The target was a type II toxin-antitoxin system RelE family toxin from Shinella sp.

Target sequence: MKKVIYSKHVLKAFNQMPADDVRRIRSKFLQYASDPASMANNVKRLQGLEYYRLRVGDWRAIFREDGLIVDVIKVARRDTIYKGIPE

Starting nanobody (VHH), numbered sequentially along the chain: EVQLVESGGGLVQPGGSLRLSCAASGGTLGDSVTGWFRQAPGKEREFVAAIEWIYGVPAYADSVKGRFTISADNSKNTAYLQMNSLKPEDTAVYYCAKDNYRGRLDWGQGTLVTVSS

This is the structural model for those sequences.
């Protein structure tokens, strides 16, 4: 079970989102960190990058991970998530 | 080092309910994630539920969603798993686990749940 960490940028985004959507996103990351295989259909590696995308309803979250942590760096709606993705 | 003690297991009929408790000593549950895992005979240990204590956010395995509810009581340093609508396939030893520093797990000794008519 990995530790989930949210960047300051993501925490600011959470403050501007519906509370139920924030709880769903947090819950899905907790599920991924606890049982990544169960989330295979919701997680995709971004081609050519060391980042992954988690899908939660209309929301998308960009994250990276190692053997110990899941580092969430961006959350946005599906139509805006890829704008300005770090390389 | 946190010591975890599970309780509340037993024999129950299909459709019945049980509530498991995970009491911690030697440390707090309230700064981390507490999880429940189970291991049926001849099977690998599998995830059941987890709760992140600061925000009270739960997660569940698909096989138990809607039937099981994880909760936490900071004042008692205890996590709970309410298991409803129990099925024979829920028969297992249930383990409480706490993530500690950098995602390592502390485990309890387990409590047996048997669902049989």
């Amino acid at each position: 079970m990995k530790k989930v960490i949210y960047s300051k940028h993501v925490l600011k985004a959470f403050n501007q989102m519906p509370a139920d959507d924030v709880r769903r996103i947090r819950s899905k990351f907790l599920q991924y960190a606890s049982d990544p295989a169960s989330m295979a259909n919701n997680v995709k590696r971004l081609q050519g990058l060391e980042y992954y995308r988690l899908r939660v309803g209309d929301w998308r979250a960009i994250f990276r991970e190692d053997g110990l942590i899941v580092d969430v760096i961006k959350v946005a709606r599906r139509d805006t998530i890829y704008k300005g993705i770090p390389e | 080092e946190v010591q975890l003690v599970e309780s509340g297991g037993g024999l129950v009929q299909p459709g019945g309910s049980l509530r498991l408790s995970c009491a911690a000593s030697g440390g707090t549950l309230g700064d981390s994630v507490t999880g429940w895992f189970r291991q049926a005979p001849g099977k690998e240990r599998e995830f059941v539920a987890a709760i992140e204590w600061i925000y009270g956010v739960p997660a569940y395995a698909d096989s138990v969603k809607g039937r099981f509810t994880i909760s936490a009581d900071n004042s008692k340093n205890t996590a709970y798993l309410q298991m409803n609508s129990l099925k024979p396939e829920d028969t297992a030893v249930y383990y409480c686990a706490k993530d500690n520093y950098r995602g390592r797990l502390d485990w309890g000794q387990g409590t047996l749940v048997t669902v049989s008519s």

All structures and changes in binding described here came from computation, and none was measured.

The first variant, V57S/G103L, underperformed the starting design in silico. In the binder's CDR2, Val57 had rested against Arg26 and Ser27 of a target helix, while Gly103 in CDR3 had only grazed the target's Met1. The variant could not be placed reliably on the target. Either the loss of valine's nonpolar surface or the bulk of leucine could have been responsible.

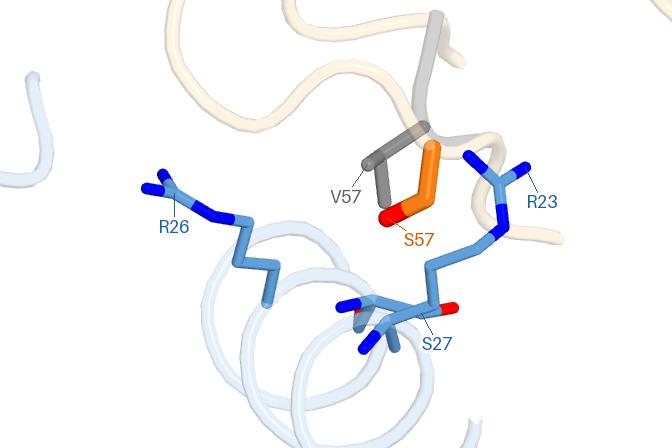
V57S laid onto the earlier design's pose near target Arg23, Arg26 and Ser27, with the old side chain gray, the new one orange and target residues blue. Here and below, any dashes link polar atoms that lie close in one sampled model; the description keeps to bonds found in a majority of the models.

Predicted affinity was far lower for A50N/P58T, which altered two CDR2 positions. Ala50 had sat against the target's Leu30, and Pro58 had made a backbone hydrogen bond to its Ser27. No dependable binding geometry emerged. A larger, polar asparagine may have been a poor neighbor for leucine, although its effect could not be separated from that of the threonine.

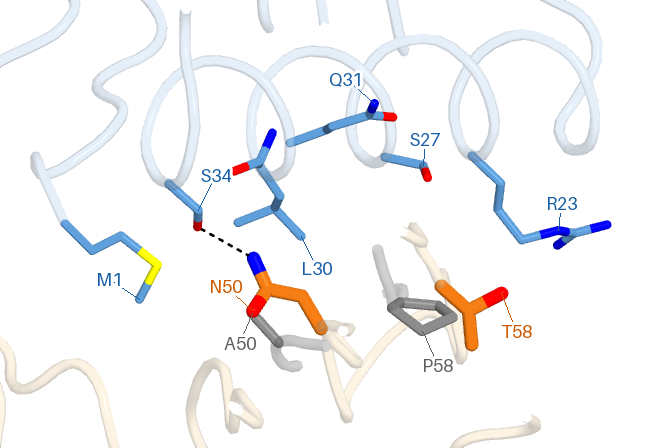
A50N/P58T, with target residues including Ser27, Leu30 and Gln31.

A59L/D99A also underperformed by a wide margin in silico. Ala59 in CDR2 had fitted against Leu30 and Gln31 of the target helix, whereas Asp99 in CDR3 had been at the fringe of the target's Met1. The modelled complex was too uncertain to interpret, but crowding by leucine in a space suited to alanine was one plausible cause.

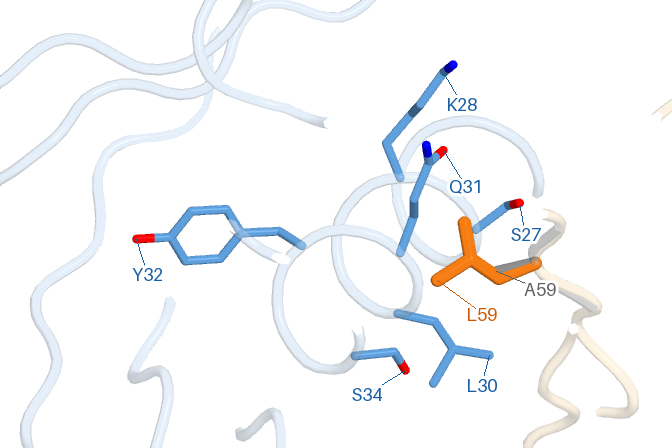
A59L laid onto the earlier design's pose, near target Leu30, Gln31 and Ser34.

G103A on its own left predicted affinity essentially unchanged. The added methyl group traded a glancing contact with the target's Met1 for an equally faint one with its Leu68. This CDR3 position evidently tolerated a small side chain, but the starting design remained the incumbent, the best design so far.

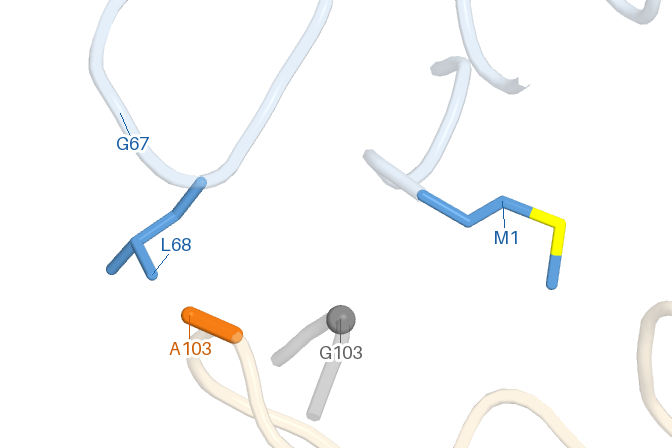
G103A, with target Met1, Gly67 and Leu68.

P58G performed about as well as the incumbent in silico and was not kept. Glycine preserved the hydrogen bond to the target's Ser27, as a backbone interaction need not depend on a particular side chain. The binder's Tyr55 and Gly56 lost their backbone hydrogen bonds to target Arg23, which suggested that neither those bonds nor the proline ring was essential.

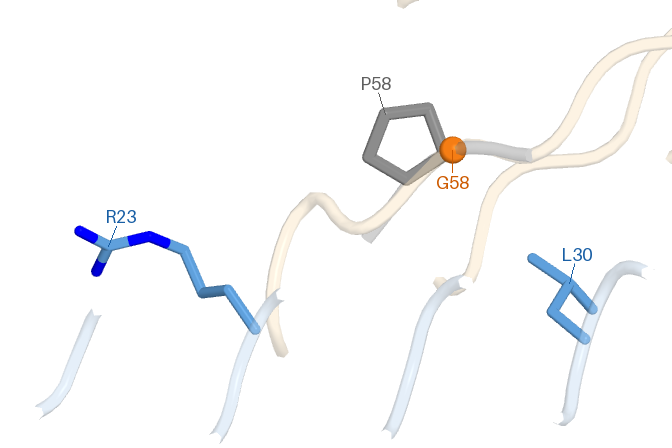
P58G, with target Arg23 and Leu30.

With P58S/Y101R, predicted affinity was higher, and this variant became the incumbent. Ser58 retained the backbone bond to the target's Ser27, and CDR3 position 101 had no consistent contact as either tyrosine or arginine. The gains appeared elsewhere: the binder's Tyr60 formed a backbone hydrogen bond to target Gln31, its Asp99 formed a salt bridge with target Lys3, and its Lys65 was no longer close to the like-charged target Lys28. A small shift in how the nanobody sat could have explained this, but neither substitution could be credited alone.

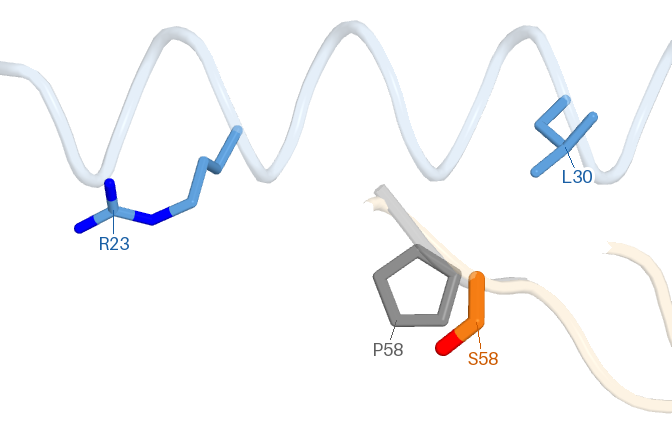
P58S, with target Arg23 and Leu30.

The CDR3 pair R102M/L105F made no appreciable difference in silico and was set aside. Methionine, like the arginine before it, merely brushed the target's Leu68. Phe105 kept leucine's contact with target Met1 and also reached Lys2, but the bond from the binder's Tyr60 to target Gln31 disappeared. The gain and the loss may have cancelled.

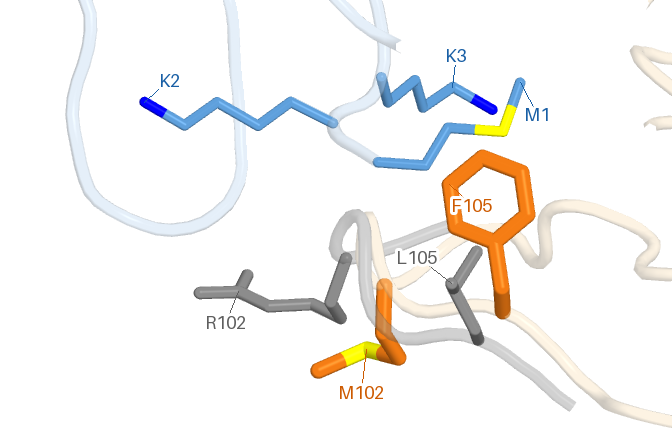
R102M/L105F, with target Met1, Lys2 and Lys3.

V57E lowered predicted affinity sharply. In the incumbent, Val57 lay against the target's Arg23, Arg26 and Ser27, and with glutamate there the complex no longer settled into a credible arrangement. An acid beside two arginines might have seemed attractive, but arginine also has a hydrocarbon stem that can support nonpolar packing. The result suggested that this spot favored a compact hydrophobic group over a complementary charge.

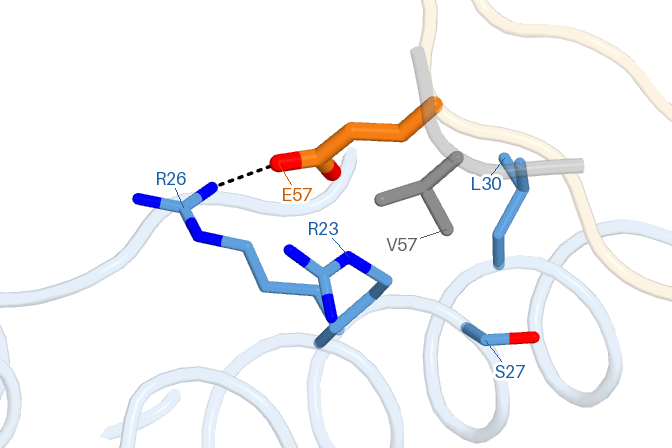
V57E, with target Arg23, Arg26, Ser27 and Leu30.

Y55W/G103A outperformed the incumbent in silico and replaced it. In CDR2, Tyr55 had both leaned on and hydrogen-bonded to the target's Arg26. Tryptophan gave up that bond but spread across Val22, Arg23 and Arg26, a surface well suited to a broad aromatic ring. Ala103 meanwhile made a firm contact with target Lys3, where glycine had made only passing ones. The earlier neutral result for G103A pointed toward tryptophan as the main contributor, though that comparison came from a different background.

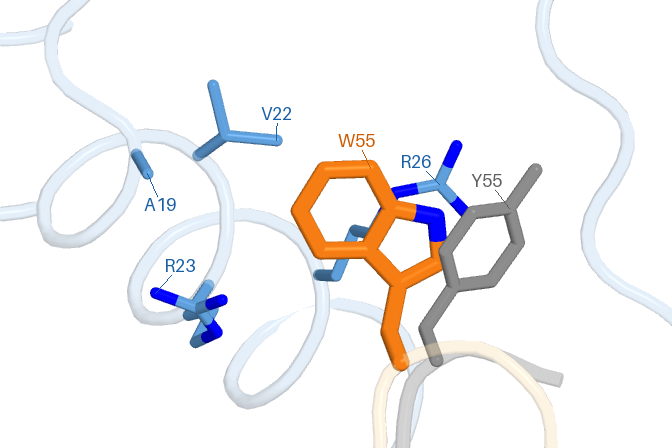
Y55W, with target Ala19, Val22, Arg23 and Arg26.

For W55L/S58T, predicted affinity was much lower. Leu55 reached only Arg26 of the three target residues that tryptophan had covered, while Thr58 kept the backbone bond to Ser27. The binder also lost the salt bridge from Glu52 to Arg26, the contact of Val57 with Arg23 and the bond from Tyr60 to Gln31, and its Lys65 again approached target Lys28. CDR2 seemed to have loosened as a whole. The missing ring was a likely cause, but Thr58 had now appeared in two poor variants and could not be cleared.

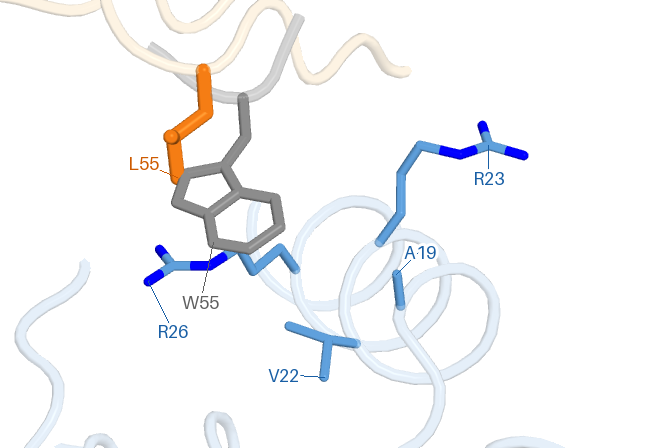
W55L, with target Ala19, Val22, Arg23 and Arg26.

R104L was level with the incumbent in silico. Arg104 in CDR3 had made no lasting contact, and leucine settled against the target's Leu68. Although two leucines are a natural hydrophobic match, the new contact brought no clear benefit here, and the substitution was not retained.

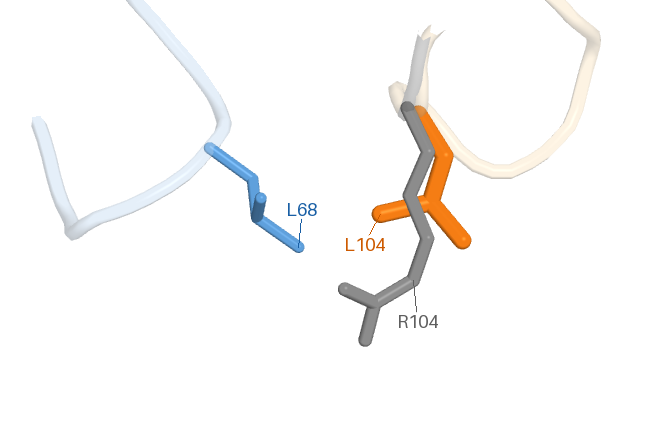
R104L, with target Leu68.

Predicted affinity fell with A103V/L105Y. Val103 added the target's Leu68 and Ile69 to alanine's contact with Lys3, and Tyr105 stayed against Met1 while forming a hydrogen bond to its backbone. These richer contacts did not explain the decline. Strain from fitting two larger side chains into CDR3, or the cost of partly burying a hydroxyl group, may have outweighed them.

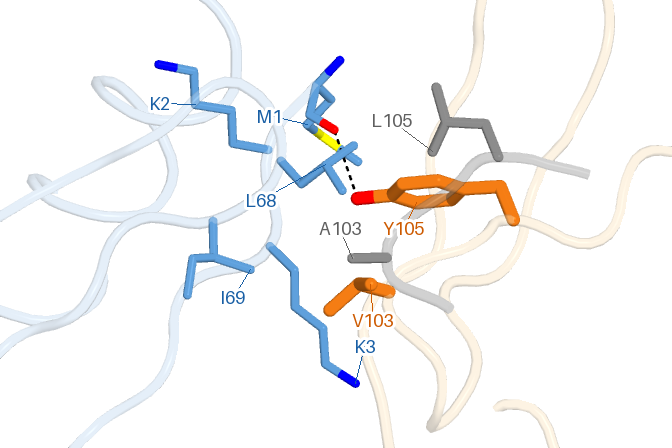
A103V/L105Y, with target Met1, Lys2, Lys3, Leu68 and Ile69.

V57M/L105K underperformed heavily in silico. It replaced both the valine lying on target Arg23, Arg26 and Ser27 and the leucine lying on target Met1, and no trustworthy complex was obtained. Methionine may have been too long for the valine's place, and lysine would have brought a positive charge toward a hydrophobic residue with Lys2 and Lys3 nearby. Either change could have been sufficient.

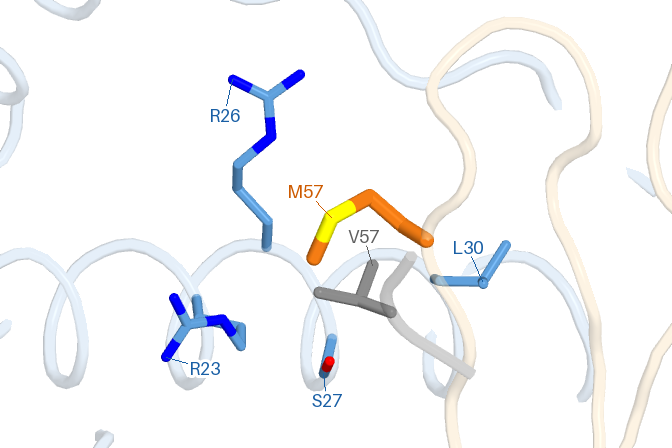
V57M, with target Arg23, Arg26, Ser27 and Leu30.

T34N/A103P gave a far lower predicted affinity than the incumbent. Position 34 in CDR1 had no regular contact with the target before or after, while Pro103 touched target Leu68 in place of alanine's partner, Lys3. This modest exchange hardly accounted for so large a drop. Proline may have distorted CDR3, or asparagine may have disturbed the nanobody's own packing.

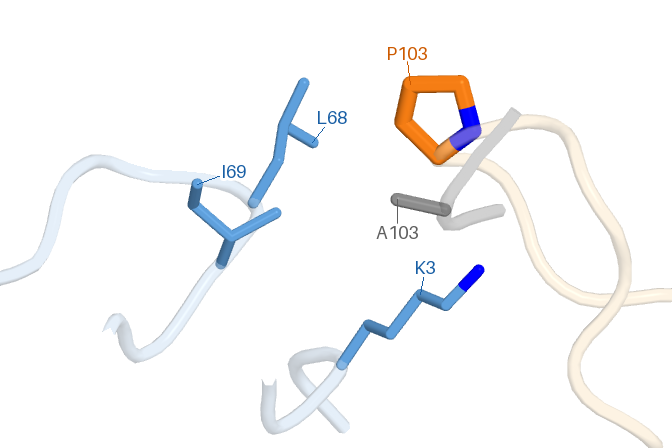
A103P, with target Lys3, Leu68 and Ile69.

A59N/D99W fell far below the incumbent in silico. Ala59 had been nestled against the target's Leu30 and Gln31, and Asp99 by this stage only skimmed its Lys3. The variant's position on the target was left unresolved. Both larger residues tried at position 59 had accompanied severe losses, consistent with a tight space, but each had come with a substitution at position 99.

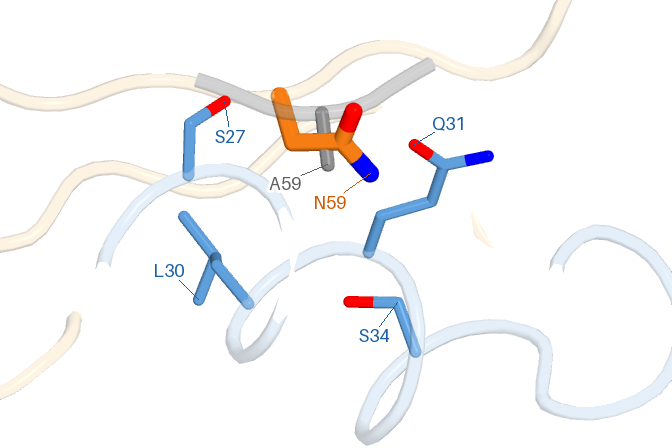
A59N, with target Ser27, Leu30, Gln31 and Ser34.

D99V raised predicted affinity and was carried into a new incumbent. Where aspartate had scarcely reached the target's Lys3, valine pressed against both Met1 and Lys3, and the binder's Ala103 gained a contact with target Ile69. As a single substitution, it could take the credit. Valine probably matched the methionine and the hydrocarbon part of the lysine better than a charge that lacked a steady salt bridge.

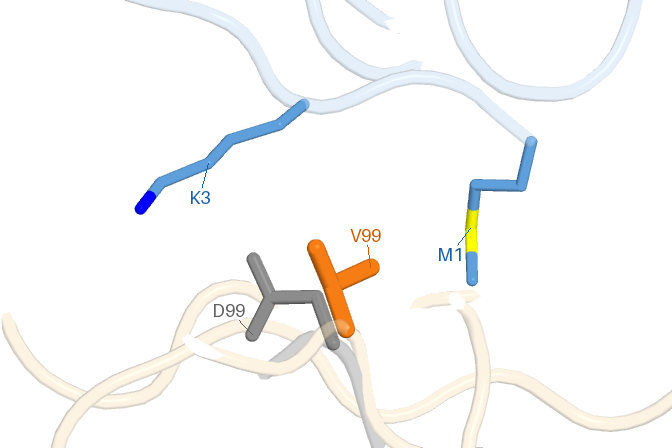
D99V, with target Met1 and Lys3.

I54S/R104L outperformed that incumbent in silico, and both substitutions were kept. Position 54 in CDR2 stayed clear of any stable target contact. Arg104 had by now come to rest on the target's Leu68; leucine maintained this contact, and the binder's Ala103 also gained one with Leu68. Since R104L alone had been neutral earlier, the improvement might have reflected its new setting alongside Val99, an indirect effect of Ser54, or both.

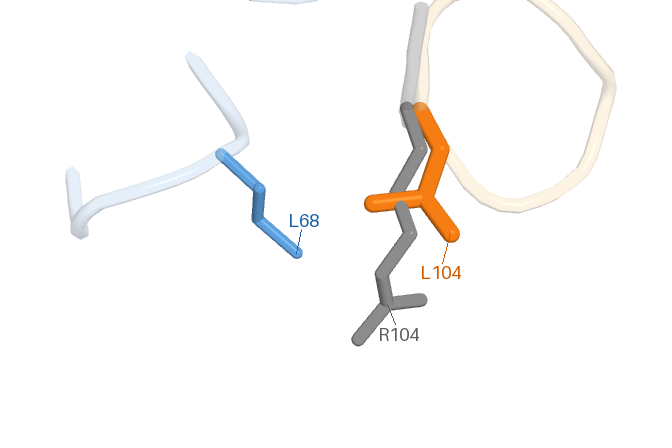
R104L, with target Leu68.

Predicted affinity was lower for A103E. Alanine had been in contact with the target's Lys3, Leu68 and Ile69. Glutamate kept Lys3 and Ile69 but formed no salt bridge with the lysine, and both it and the binder's Leu104 lost touch with Leu68. The longer, charged side chain appeared to disrupt a small, largely nonpolar cluster.

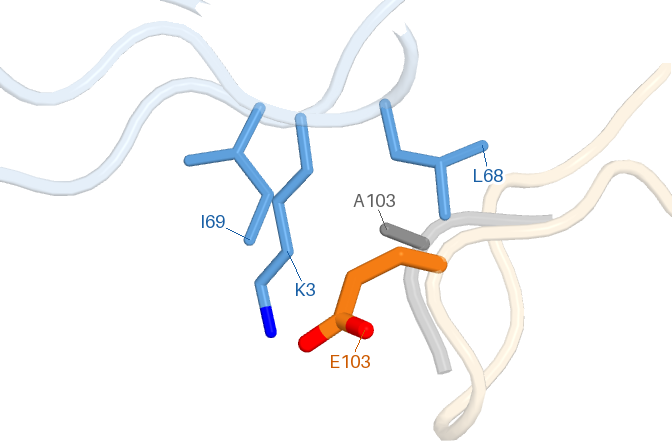
A103E, with target Lys3, Leu68 and Ile69.

V33T/E52D underperformed in silico. Val33 in CDR1 had spanned the target's Met1 and Leu30, whereas the more polar threonine retained only Met1. In CDR2, Asp52, one carbon shorter than glutamate, lost the salt bridge to target Arg26 and only grazed Arg26 and Leu30. A new backbone hydrogen bond from the binder's Trp55 to target Arg23 apparently did not compensate. Both substitutions were chemically conservative, yet each gave up a contact.

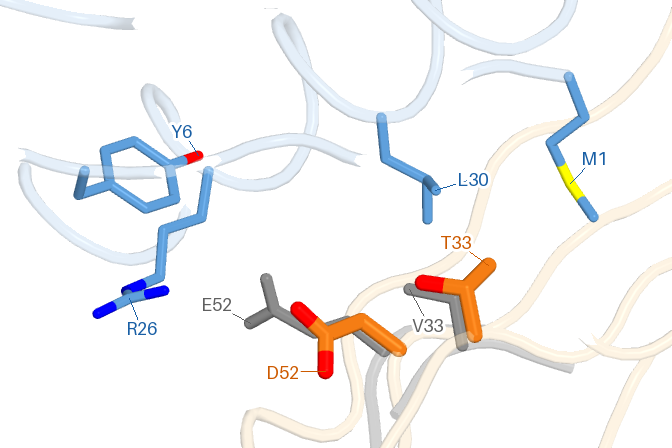
V33T/E52D, with target Met1, Tyr6, Arg26 and Leu30.

The best design overall was therefore the incumbent established by I54S/R104L. It carried I54S/Y55W/P58S/D99V/Y101R/G103A/R104L relative to the start, had a far higher predicted affinity, and formed a confidently modelled interface.

Final sequence: EVQLVESGGGLVQPGGSLRLSCAASGGTLGDSVTGWFRQAPGKEREFVAAIEWSWGVSAYADSVKGRFTISADNSKNTAYLQMNSLKPEDTAVYYCAKVNRRALLDWGQGTLVTVSS

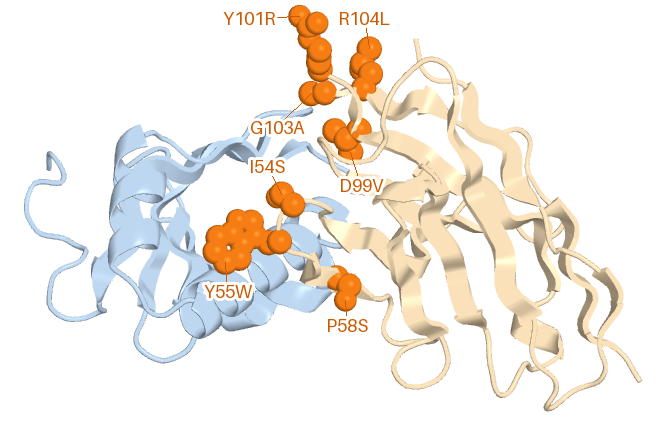
The whole final complex, with the target pale blue, the binder pale orange and the side chains that differ from the start as orange spheres.

Taken together, the predictions favored a binder that engaged two neighboring parts of this target. Along the helix, they favored a broad aromatic at binder position 55 over target Val22, Arg23 and Arg26, a compact valine at 57, and a glutamate at 52 long enough to reach Arg26. Alanines at 50 and 59 lay against target Leu30, while Ser58 and Tyr60 made backbone hydrogen bonds to Ser27 and Gln31. The framework's Phe47 covered target Ser34 and Asp35.

Around the target's Met1, Lys3, Leu68 and Ile69, the predictions favored modest nonpolar side chains: valine at binder position 99, alanine at 103, and leucine at 104 and 105. The binder's Phe37 also met Met1, and its Val33 linked the two regions by touching both Met1 and Leu30.

The clearest things to avoid were glutamates at binder positions 57 and 103, each of which lowered predicted affinity on its own despite a basic target residue nearby. Paired substitutions argued more tentatively against enlarging positions 50, 59 or 103, removing the ring at 55, shortening the acid at 52, placing threonine at 33 or 58, or putting lysine at 105. Apart from the salt bridge to Arg26, the modelled interface mostly favored close nonpolar fit against this target's arginines and lysines over an opposite charge.